# Fitting a nanobody to an archaeal exosome protein

How does a binder grip a surface where oily and charged groups lie side by side? This largely helical site on an archaeal exosome protein offers a tryptophan ring, acidic side chains, arginines and loop backbone. Covering nonpolar surface is generally favorable, but a polar group that loses its water needs a new partner.

All structures here are computed, and every verdict on binding comes from a prediction about the interface, not from a measurement.

Target sequence: MGVHGGEWRVHASAVDDIQVIEDSLAWLSGDITSVSTQKDKSALGAPMFTIISKMTAKQSIFSLGRLQSESVKQILDSGLESRIDEDKFLHLRIDLDALCRGEGEISVDKNAMVAKGRFKLEVYPGQSVNEVAMGIFEDLRDK

Starting nanobody: QVQLVESGGGLVQPGRSLRLSCAASGYTIIDSLMAWYRQAPGKQRELVASIFPRGSTYYADSVKGRFTISRDNGKNTVYLQMNSLKPEDTAVYYCNVIGVGYWGQGTQVTVSS

The predicted pose of the binder on its target:
């Protein structure tokens, strides 16, 4: 349906509420088994956490459906080209505080705590990457 | 048809407790992010508390430590335990399914000194 799969990723520290972040990503993906947490140390030895939800194609479309209507509109109005990299990954940043309240709100603040989404676009010969991405978001808007 | 029915509101003195209930019918809440909102006269509706399907909760700063949201999926019901009530907690309290747009009709809580 326009994606091969995707992931949401949060980088957190010991002062963050890891369980809330895990539960929010589980809700966002629609699959409570999709979330894993890796505990590591920074170069200075402080605890660090990487919380990841990896998603199938179906789960990725479901998860994108959790975005607020206002955020879908914002993405469509601003265009998708700046959000797609050379490897055909669509990148999204959603506000972490809002997510922990159950709001799928796009963030443009580079300093905000965010969940970073990365979605591999399914682009066949003859298709434009931008047209595939726009189609996904137009379908979300029209639901 | 989907209904969310709030109950448990009333008039209480400051420092007392109330427990609100939100019973859902026509919709199963087990996989839903459930929330309580409130609206005081002349103010915008604000999120008070929410609870994820896996059990993690969120609380507005103004109620943190005093209010507790919980769910009983077997009874298809969400609760808000409100302790140490203050006059500024006076509002109509609404139950909501986040992301879906189902709302109850609300229950009045009045805290009067």
């Amino acid at each position: 349906m326009g994606v091969h799969g995707g992931e949401w990723r949060v980088h957190a520290s010991a002062v963050d509420d890891i369980q809330v972040i895990e539960d929010s990503l589980a809700w966002l993906s629609g699959d409570i088994t999709s979330v894993s947490t890796q505990k590591d140390k920074s170069a200075l030895g402080a605890p660090m956490f990487t919380i990841i939800s990896k998603m199938t194609a179906k789960q990725s479309i479901f998860s994108l459906g959790r975005l607020q209507s206002e955020s879908v509109k914002q993405i469509l109005d601003s265009g998708l080209e700046s959000r797609i990299d050379e490897d055909k990954f669509l990148h999204l940043r959603i506000d972490l505080d809002a997510l922990c309240r159950g709001e799928g709100e796009i963030s443009v603040d580079k300093n905000a705590m965010v969940a970073k989404g990365r979605f591999k676009l399914e682009v066949y010969p003859g298709q434009s990457v931008n047209e595939v991405a726009m189609g996904i978001f137009e379908d979300l808007r029209d639901k | 048809q989907v209904q969310l029915v709030e109950s448990g509101g009333g008039l209480v003195q400051p420092g007392r407790s109330l427990r609100l209930s939100c019973a859902a019918s026509g919709y199963t809440i087990i996989d839903s992010l459930m929330a309580w909102y409130r609206q005081a006269p002349g103010k915008q509706r604000e999120l008070v508390a929410s609870i994820f399907p896996r059990g993690s909760t969120y609380y507005a700063d103004s109620v943190k430590g005093r209010f507790t949201i919980s769910r009983d999926n077997g009874k298809n019901t969400v609760y808000l335990q409100m302790n140490s009530l203050k006059p500024e907690d006076t509002a109509v309290y609404y139950c909501n399914v986040i992301g879906v747009g189902y709302w109850g009709q609300g229950t009045q809580v009045t805290v009067s000194s």

Numbering runs sequentially along each chain and follows no antibody scheme. At the start, the binder's Leu33 in CDR1 and Phe52 and Pro53 in CDR2 gather around target Trp27. Binder Arg54 and Ser56 engage target Asp23, while binder Leu47 and Tyr58 lie against target Arg101. Each round mutates the reference, meaning the best design so far, and is judged against it.

## L33F + G99Y

What do aromatic rings in CDR1 and CDR3 do? The variant is predicted to bind more tightly and becomes the reference. Phe33 keeps leucine's contacts with target Trp27 and Gly102 and adds Cys100. Where glycine had no lasting partner, Tyr99 meets target Trp27, Gly65 and Arg66, hydrogen-bonding to the Gly65 backbone. Binder Ser50 and Tyr58 also pick up target Cys100. Fuller coverage probably helps, though neither mutation can be credited alone.

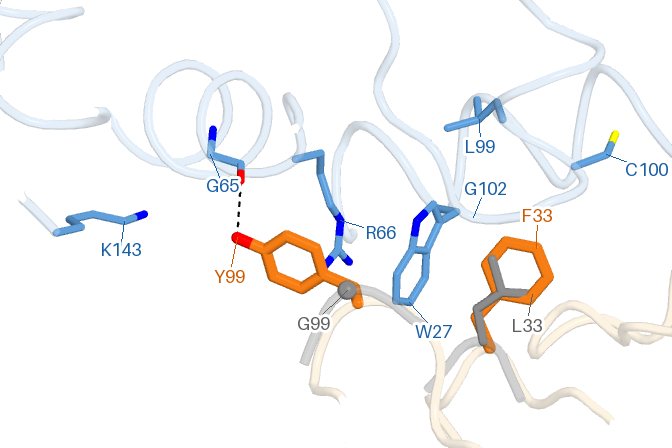
L33F + G99Y near target Trp27, Gly65, Arg66 and Cys100, with old side chains gray, new ones orange and target residues blue. Here and below, any dashes link polar atoms that lie close in one sampled model; the description keeps to bonds found in a majority of the models.

## I98H

How does histidine fare in place of this CDR3 isoleucine? It is predicted to be strongly deleterious, so Ile98 stays. Isoleucine rested against target Gly102, but the variant cannot be placed reliably, which leaves the cause unclear.

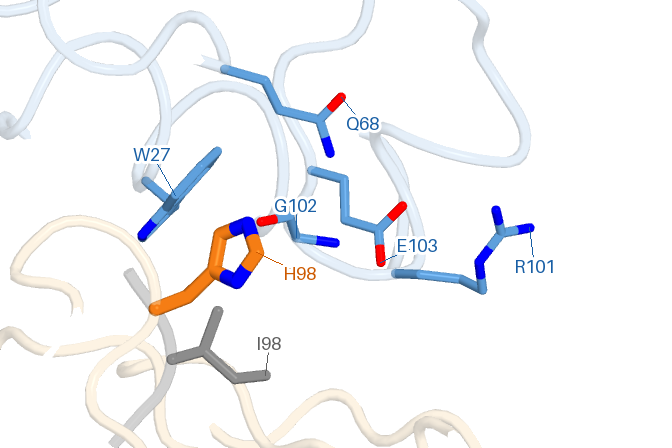
I98H beside target Arg101, Gly102 and Glu103.

## G55M + Y99H

What if CDR2 gains a methionine while CDR3 takes a smaller ring? The pair is predicted to bind far more weakly and is dropped. Gly55 only grazed target Asp23, whereas Tyr99 spanned Trp27, Gly65 and Arg66. With no dependable model of the complex, lost glycine flexibility and poorer packing both remain possible.

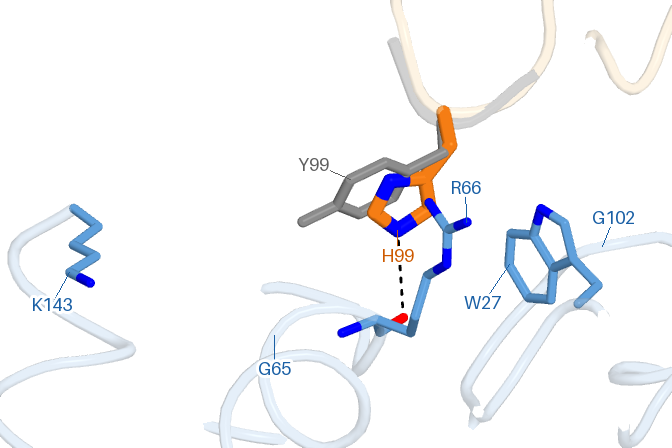
Y99H near target Trp27, Gly65 and Arg66.

## Y99F + V100A

What comes of trimming two neighbors in CDR3? The mutations are predicted to be beneficial, and both carry forward. Phe99 retains target Trp27 and Arg66 but loses Gly65, so tyrosine's hydrogen bond appears dispensable. Binder position 100 has no steady contact before or after, and the contacts do not explain the gain.

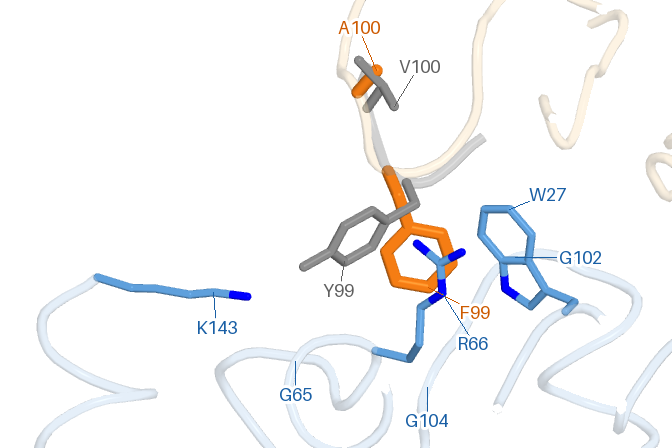
Y99F + V100A with target Trp27, Gly65 and Arg66.

## S50G + I98H

What happens when histidine returns alongside a glycine in CDR2? This design is predicted to bind more tightly and takes over as the reference. Gly50 gives up serine's hydrogen bond to the target Cys100 backbone, while His98 replaces isoleucine's packing with a hydrogen bond to the target Gly102 backbone. Binder Phe33 shifts from target Cys100 to Arg101, Phe52 gains Gly102, and Tyr58 loses Cys100.

Removing the serine side chain may let the interface settle around histidine. However, binder positions 99 and 100 have also changed since the earlier I98H round, so the safe lesson is that a mutation's effect depends on its surroundings.

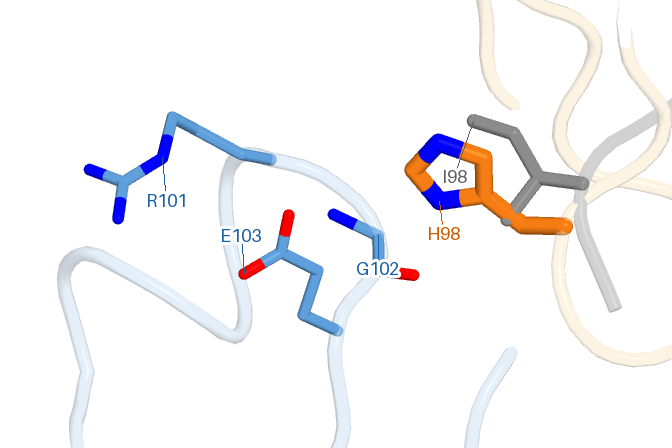
I98H with target Arg101, Gly102 and Glu103.

## Y58D

How does an acid compare with tyrosine in CDR2? The variant is predicted to bind much more weakly, and the reference stands. Tyr58 lay against target Arg101, whereas Asp58 scarcely reaches it or Cys100. No salt bridge appears, suggesting that the ring's reach and breadth matter more than an opposite charge.

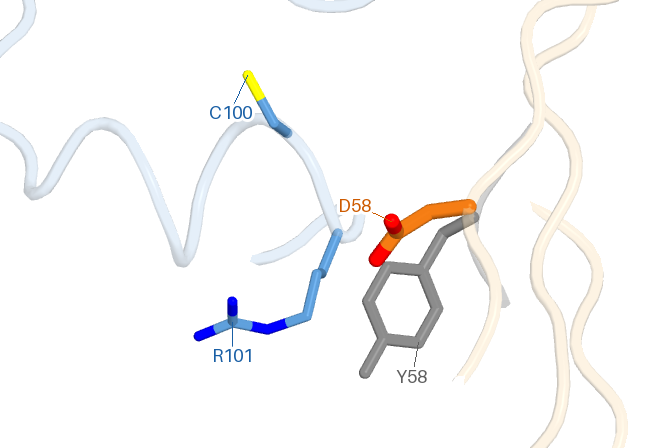
Y58D beside target Cys100 and Arg101.

## F33W + R54D

What about a larger CDR1 ring with a charge reversal in CDR2? The combination is predicted to be highly deleterious and is discarded. Phe33 fitted against target Trp27, Arg101 and Gly102, while Arg54 touched Ile32 and formed a salt bridge with Asp23. The new arrangement is uncertain, but crowding and repulsion between acids are both plausible.

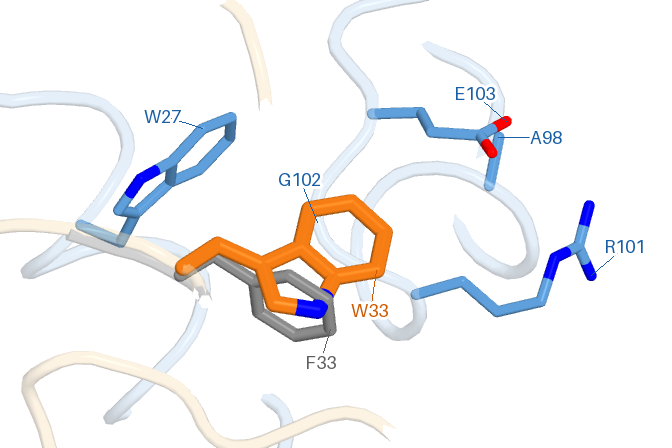
F33W, laid onto the reference pose, near target Trp27, Arg101 and Gly102.

## P53D

What follows when the CDR2 proline becomes aspartate? The nanobody is predicted to bind far more weakly, so proline remains. Pro53 leaned on target Trp27, and the mutant has no trustworthy placement. Aspartate presumably loosens the loop and brings charge to a nonpolar contact.

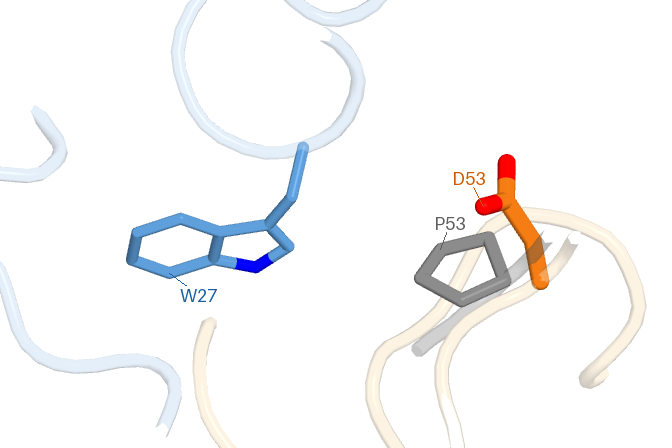
P53D next to target Trp27.

## D31M + S56Q

How do longer side chains behave at these CDR1 and CDR2 positions? Together they are predicted to be strongly deleterious, and neither is kept. Asp31 merely brushed target Trp27 and Arg66. Ser56 touched target Val20 and hydrogen-bonded to Asp23 through both backbone and side chain. Glutamine may disrupt that geometry, though no reliable structure confirms it.

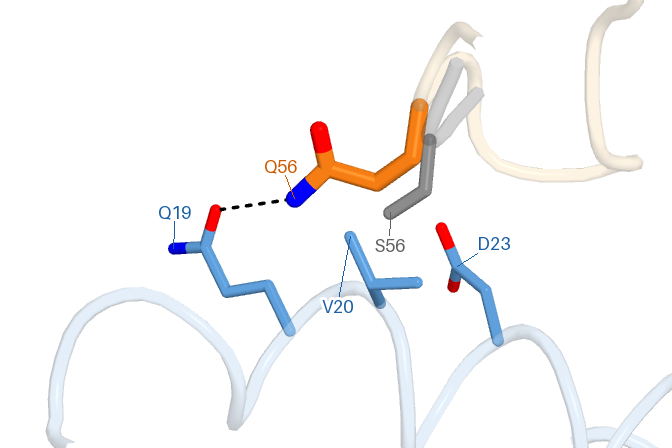
S56Q near target Gln19, Val20 and Asp23.

## R54V + S56H

What if CDR2 takes valine and histidine? This variant is predicted to bind much more weakly and is set aside. Both original residues made polar bonds to target Asp23. Their replacements cannot be confidently located, but valine cannot form a salt bridge, and histidine may be too bulky for serine's place.

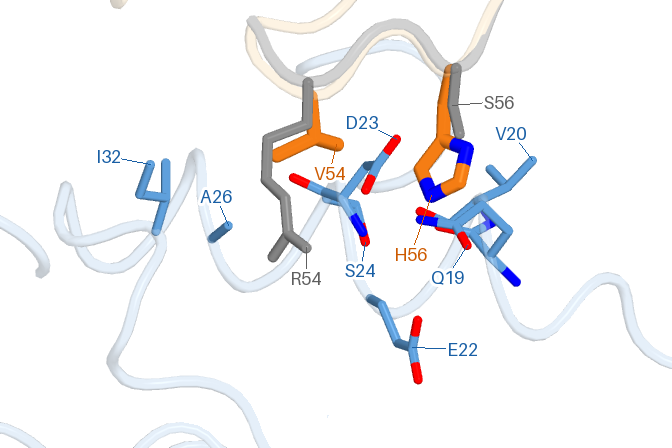
R54V + S56H, overlaid on the reference pose, near target Val20, Asp23 and Ile32.

## F33E + G55H

What does an acid in CDR1 do alongside histidine in CDR2? The predicted effect is severely deleterious, leaving the reference unchanged. No convincing complex emerges. Losing the ring that covered target Trp27, Arg101 and Gly102 may be costly, as may replacing the flexible glycine near target Asp23.

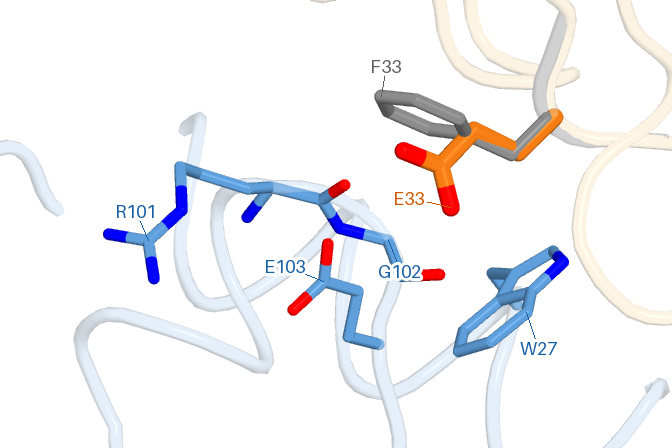
F33E, laid onto the reference pose, with target Trp27, Arg101 and Glu103.

## R54W + H98D

How do tryptophan in CDR2 and aspartate in CDR3 fare? The design is predicted to bind far more weakly and goes no further. Arg54 paired with target Asp23, and His98 bonded to the Gly102 backbone. Either interaction could be the costly loss, since the variant's placement is unresolved.

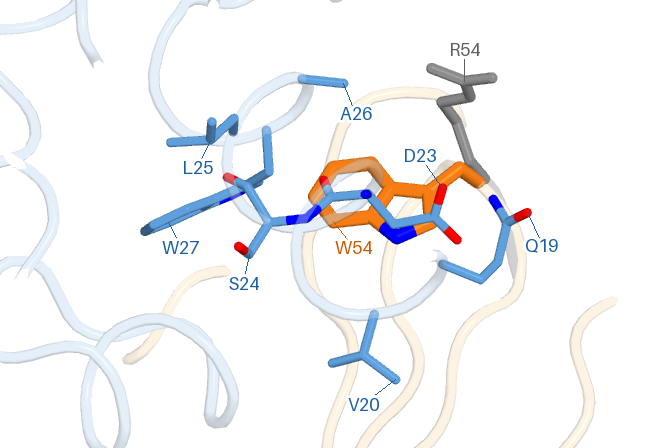
R54W, superposed on the reference pose, near target Asp23, Ala26 and Trp27.

## S56Y

What changes when this CDR2 hydroxyl sits on a ring? The mutation is predicted to be strongly deleterious, so serine is retained. Although the mutant gives no reliable structure, this round isolates position 56. Serine's close fit against target Val20 and Asp23 probably depends on its small size.

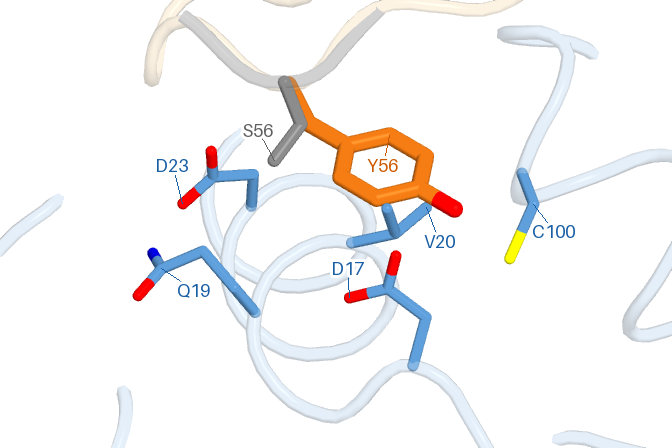
S56Y, overlaid on the reference pose, with target Gln19, Val20 and Asp23.

## F33V + R54L

What do aliphatic side chains offer in CDR1 and CDR2? With them the nanobody is predicted to bind much more weakly, and the reference holds. Val33 keeps target Trp27 but loses Arg101 and Gly102. Leu54 still touches target Asp23 and Ile32, without the salt bridge. A new hydrogen bond from binder Tyr58 to the Arg101 backbone apparently cannot compensate.

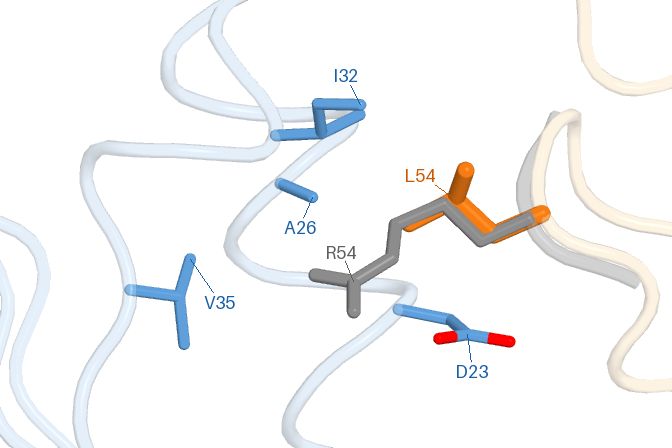
R54L beside target Asp23 and Ile32.

## F99M

How does a flexible chain compare with the CDR3 phenyl ring? Methionine is predicted to be beneficial and enters the reference. By this stage Phe99 lies against target Arg66 and Leu67. Met99 keeps Arg66 and trades Leu67 for Trp27, perhaps because it can bend toward the tryptophan.

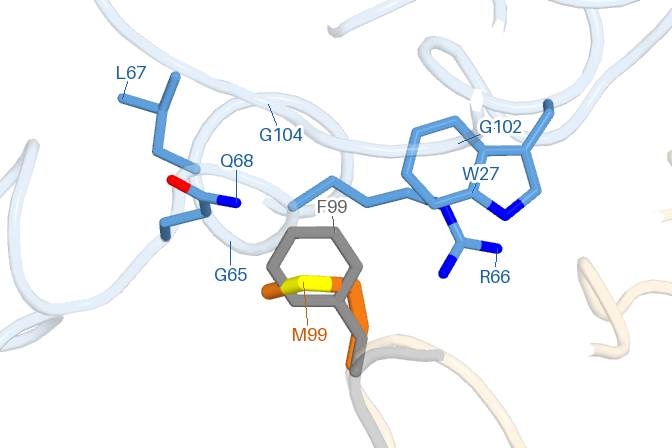
F99M among target Trp27, Arg66 and Leu67.

## H98G

What if the CDR3 histidine loses its side chain? The variant is predicted to bind more weakly, so His98 stays. Glycine makes no lasting target contact, and the missing hydrogen bond to the target Gly102 backbone is a likely cause.

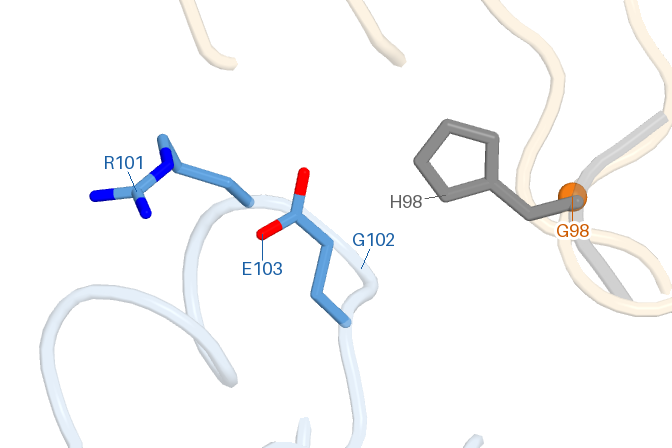
H98G near target Arg101, Gly102 and Glu103.

## F33Y + G55Y

What do tyrosines bring to CDR1 and CDR2? The pair is predicted to be strongly deleterious and is not adopted. Tyr33 preserves phenylalanine's contacts and adds a hydrogen bond to the target Arg101 backbone, while Tyr55, like glycine, only skims Asp23. Binder Arg54 regains a salt bridge to Asp23 that had lapsed in the reference and bonds to the Ile32 backbone, and binder His98 reaches target Glu103. These added contacts do not explain the result.

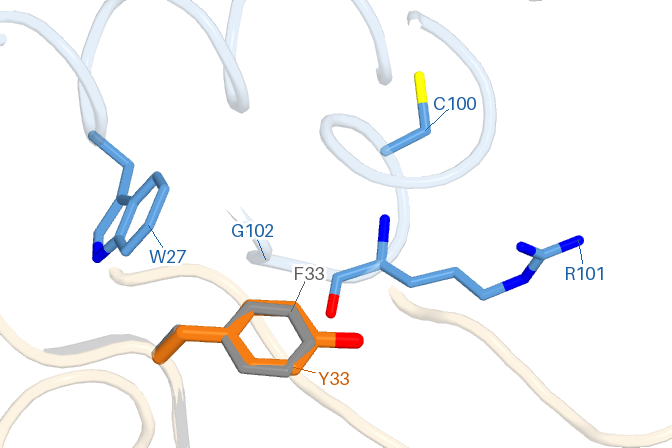
F33Y with target Trp27, Cys100, Arg101 and Gly102.

## What this target wants

The best design carries L33F + S50G + I98H + G99M + V100A. Its interface is modelled with confidence, and it is predicted to bind far more tightly than the start.

Final nanobody: QVQLVESGGGLVQPGRSLRLSCAASGYTIIDSFMAWYRQAPGKQRELVAGIFPRGSTYYADSVKGRFTISRDNGKNTVYLQMNSLKPEDTAVYYCNVHMAGYWGQGTQVTVSS

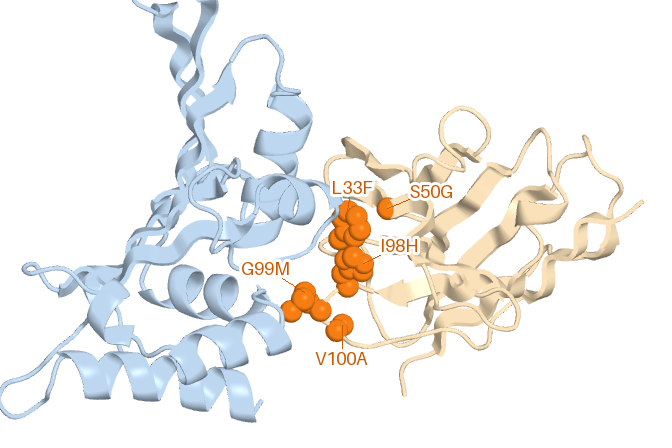
The final complex, with the target pale blue, the binder pale orange and side chains that differ from the start as orange spheres.

The predictions favor nonpolar cover for target Trp27, supplied by binder Phe33, Phe52, Pro53 and Met99, with binder Leu47 and Tyr58 lying along target Arg101. They also favor well-placed polar partners: a small Ser56 and a positive Arg54 beside target Asp23, and, in the background containing Gly50, His98 bonding to the target Gly102 backbone.

They disfavor aspartate at binder positions 53 and 58, bulk at 56 and glycine at 98. Every variant replacing Phe33, Arg54 or Gly55 is also predicted to bind far more weakly, although each carries a second mutation, so the case for keeping those residues is less direct.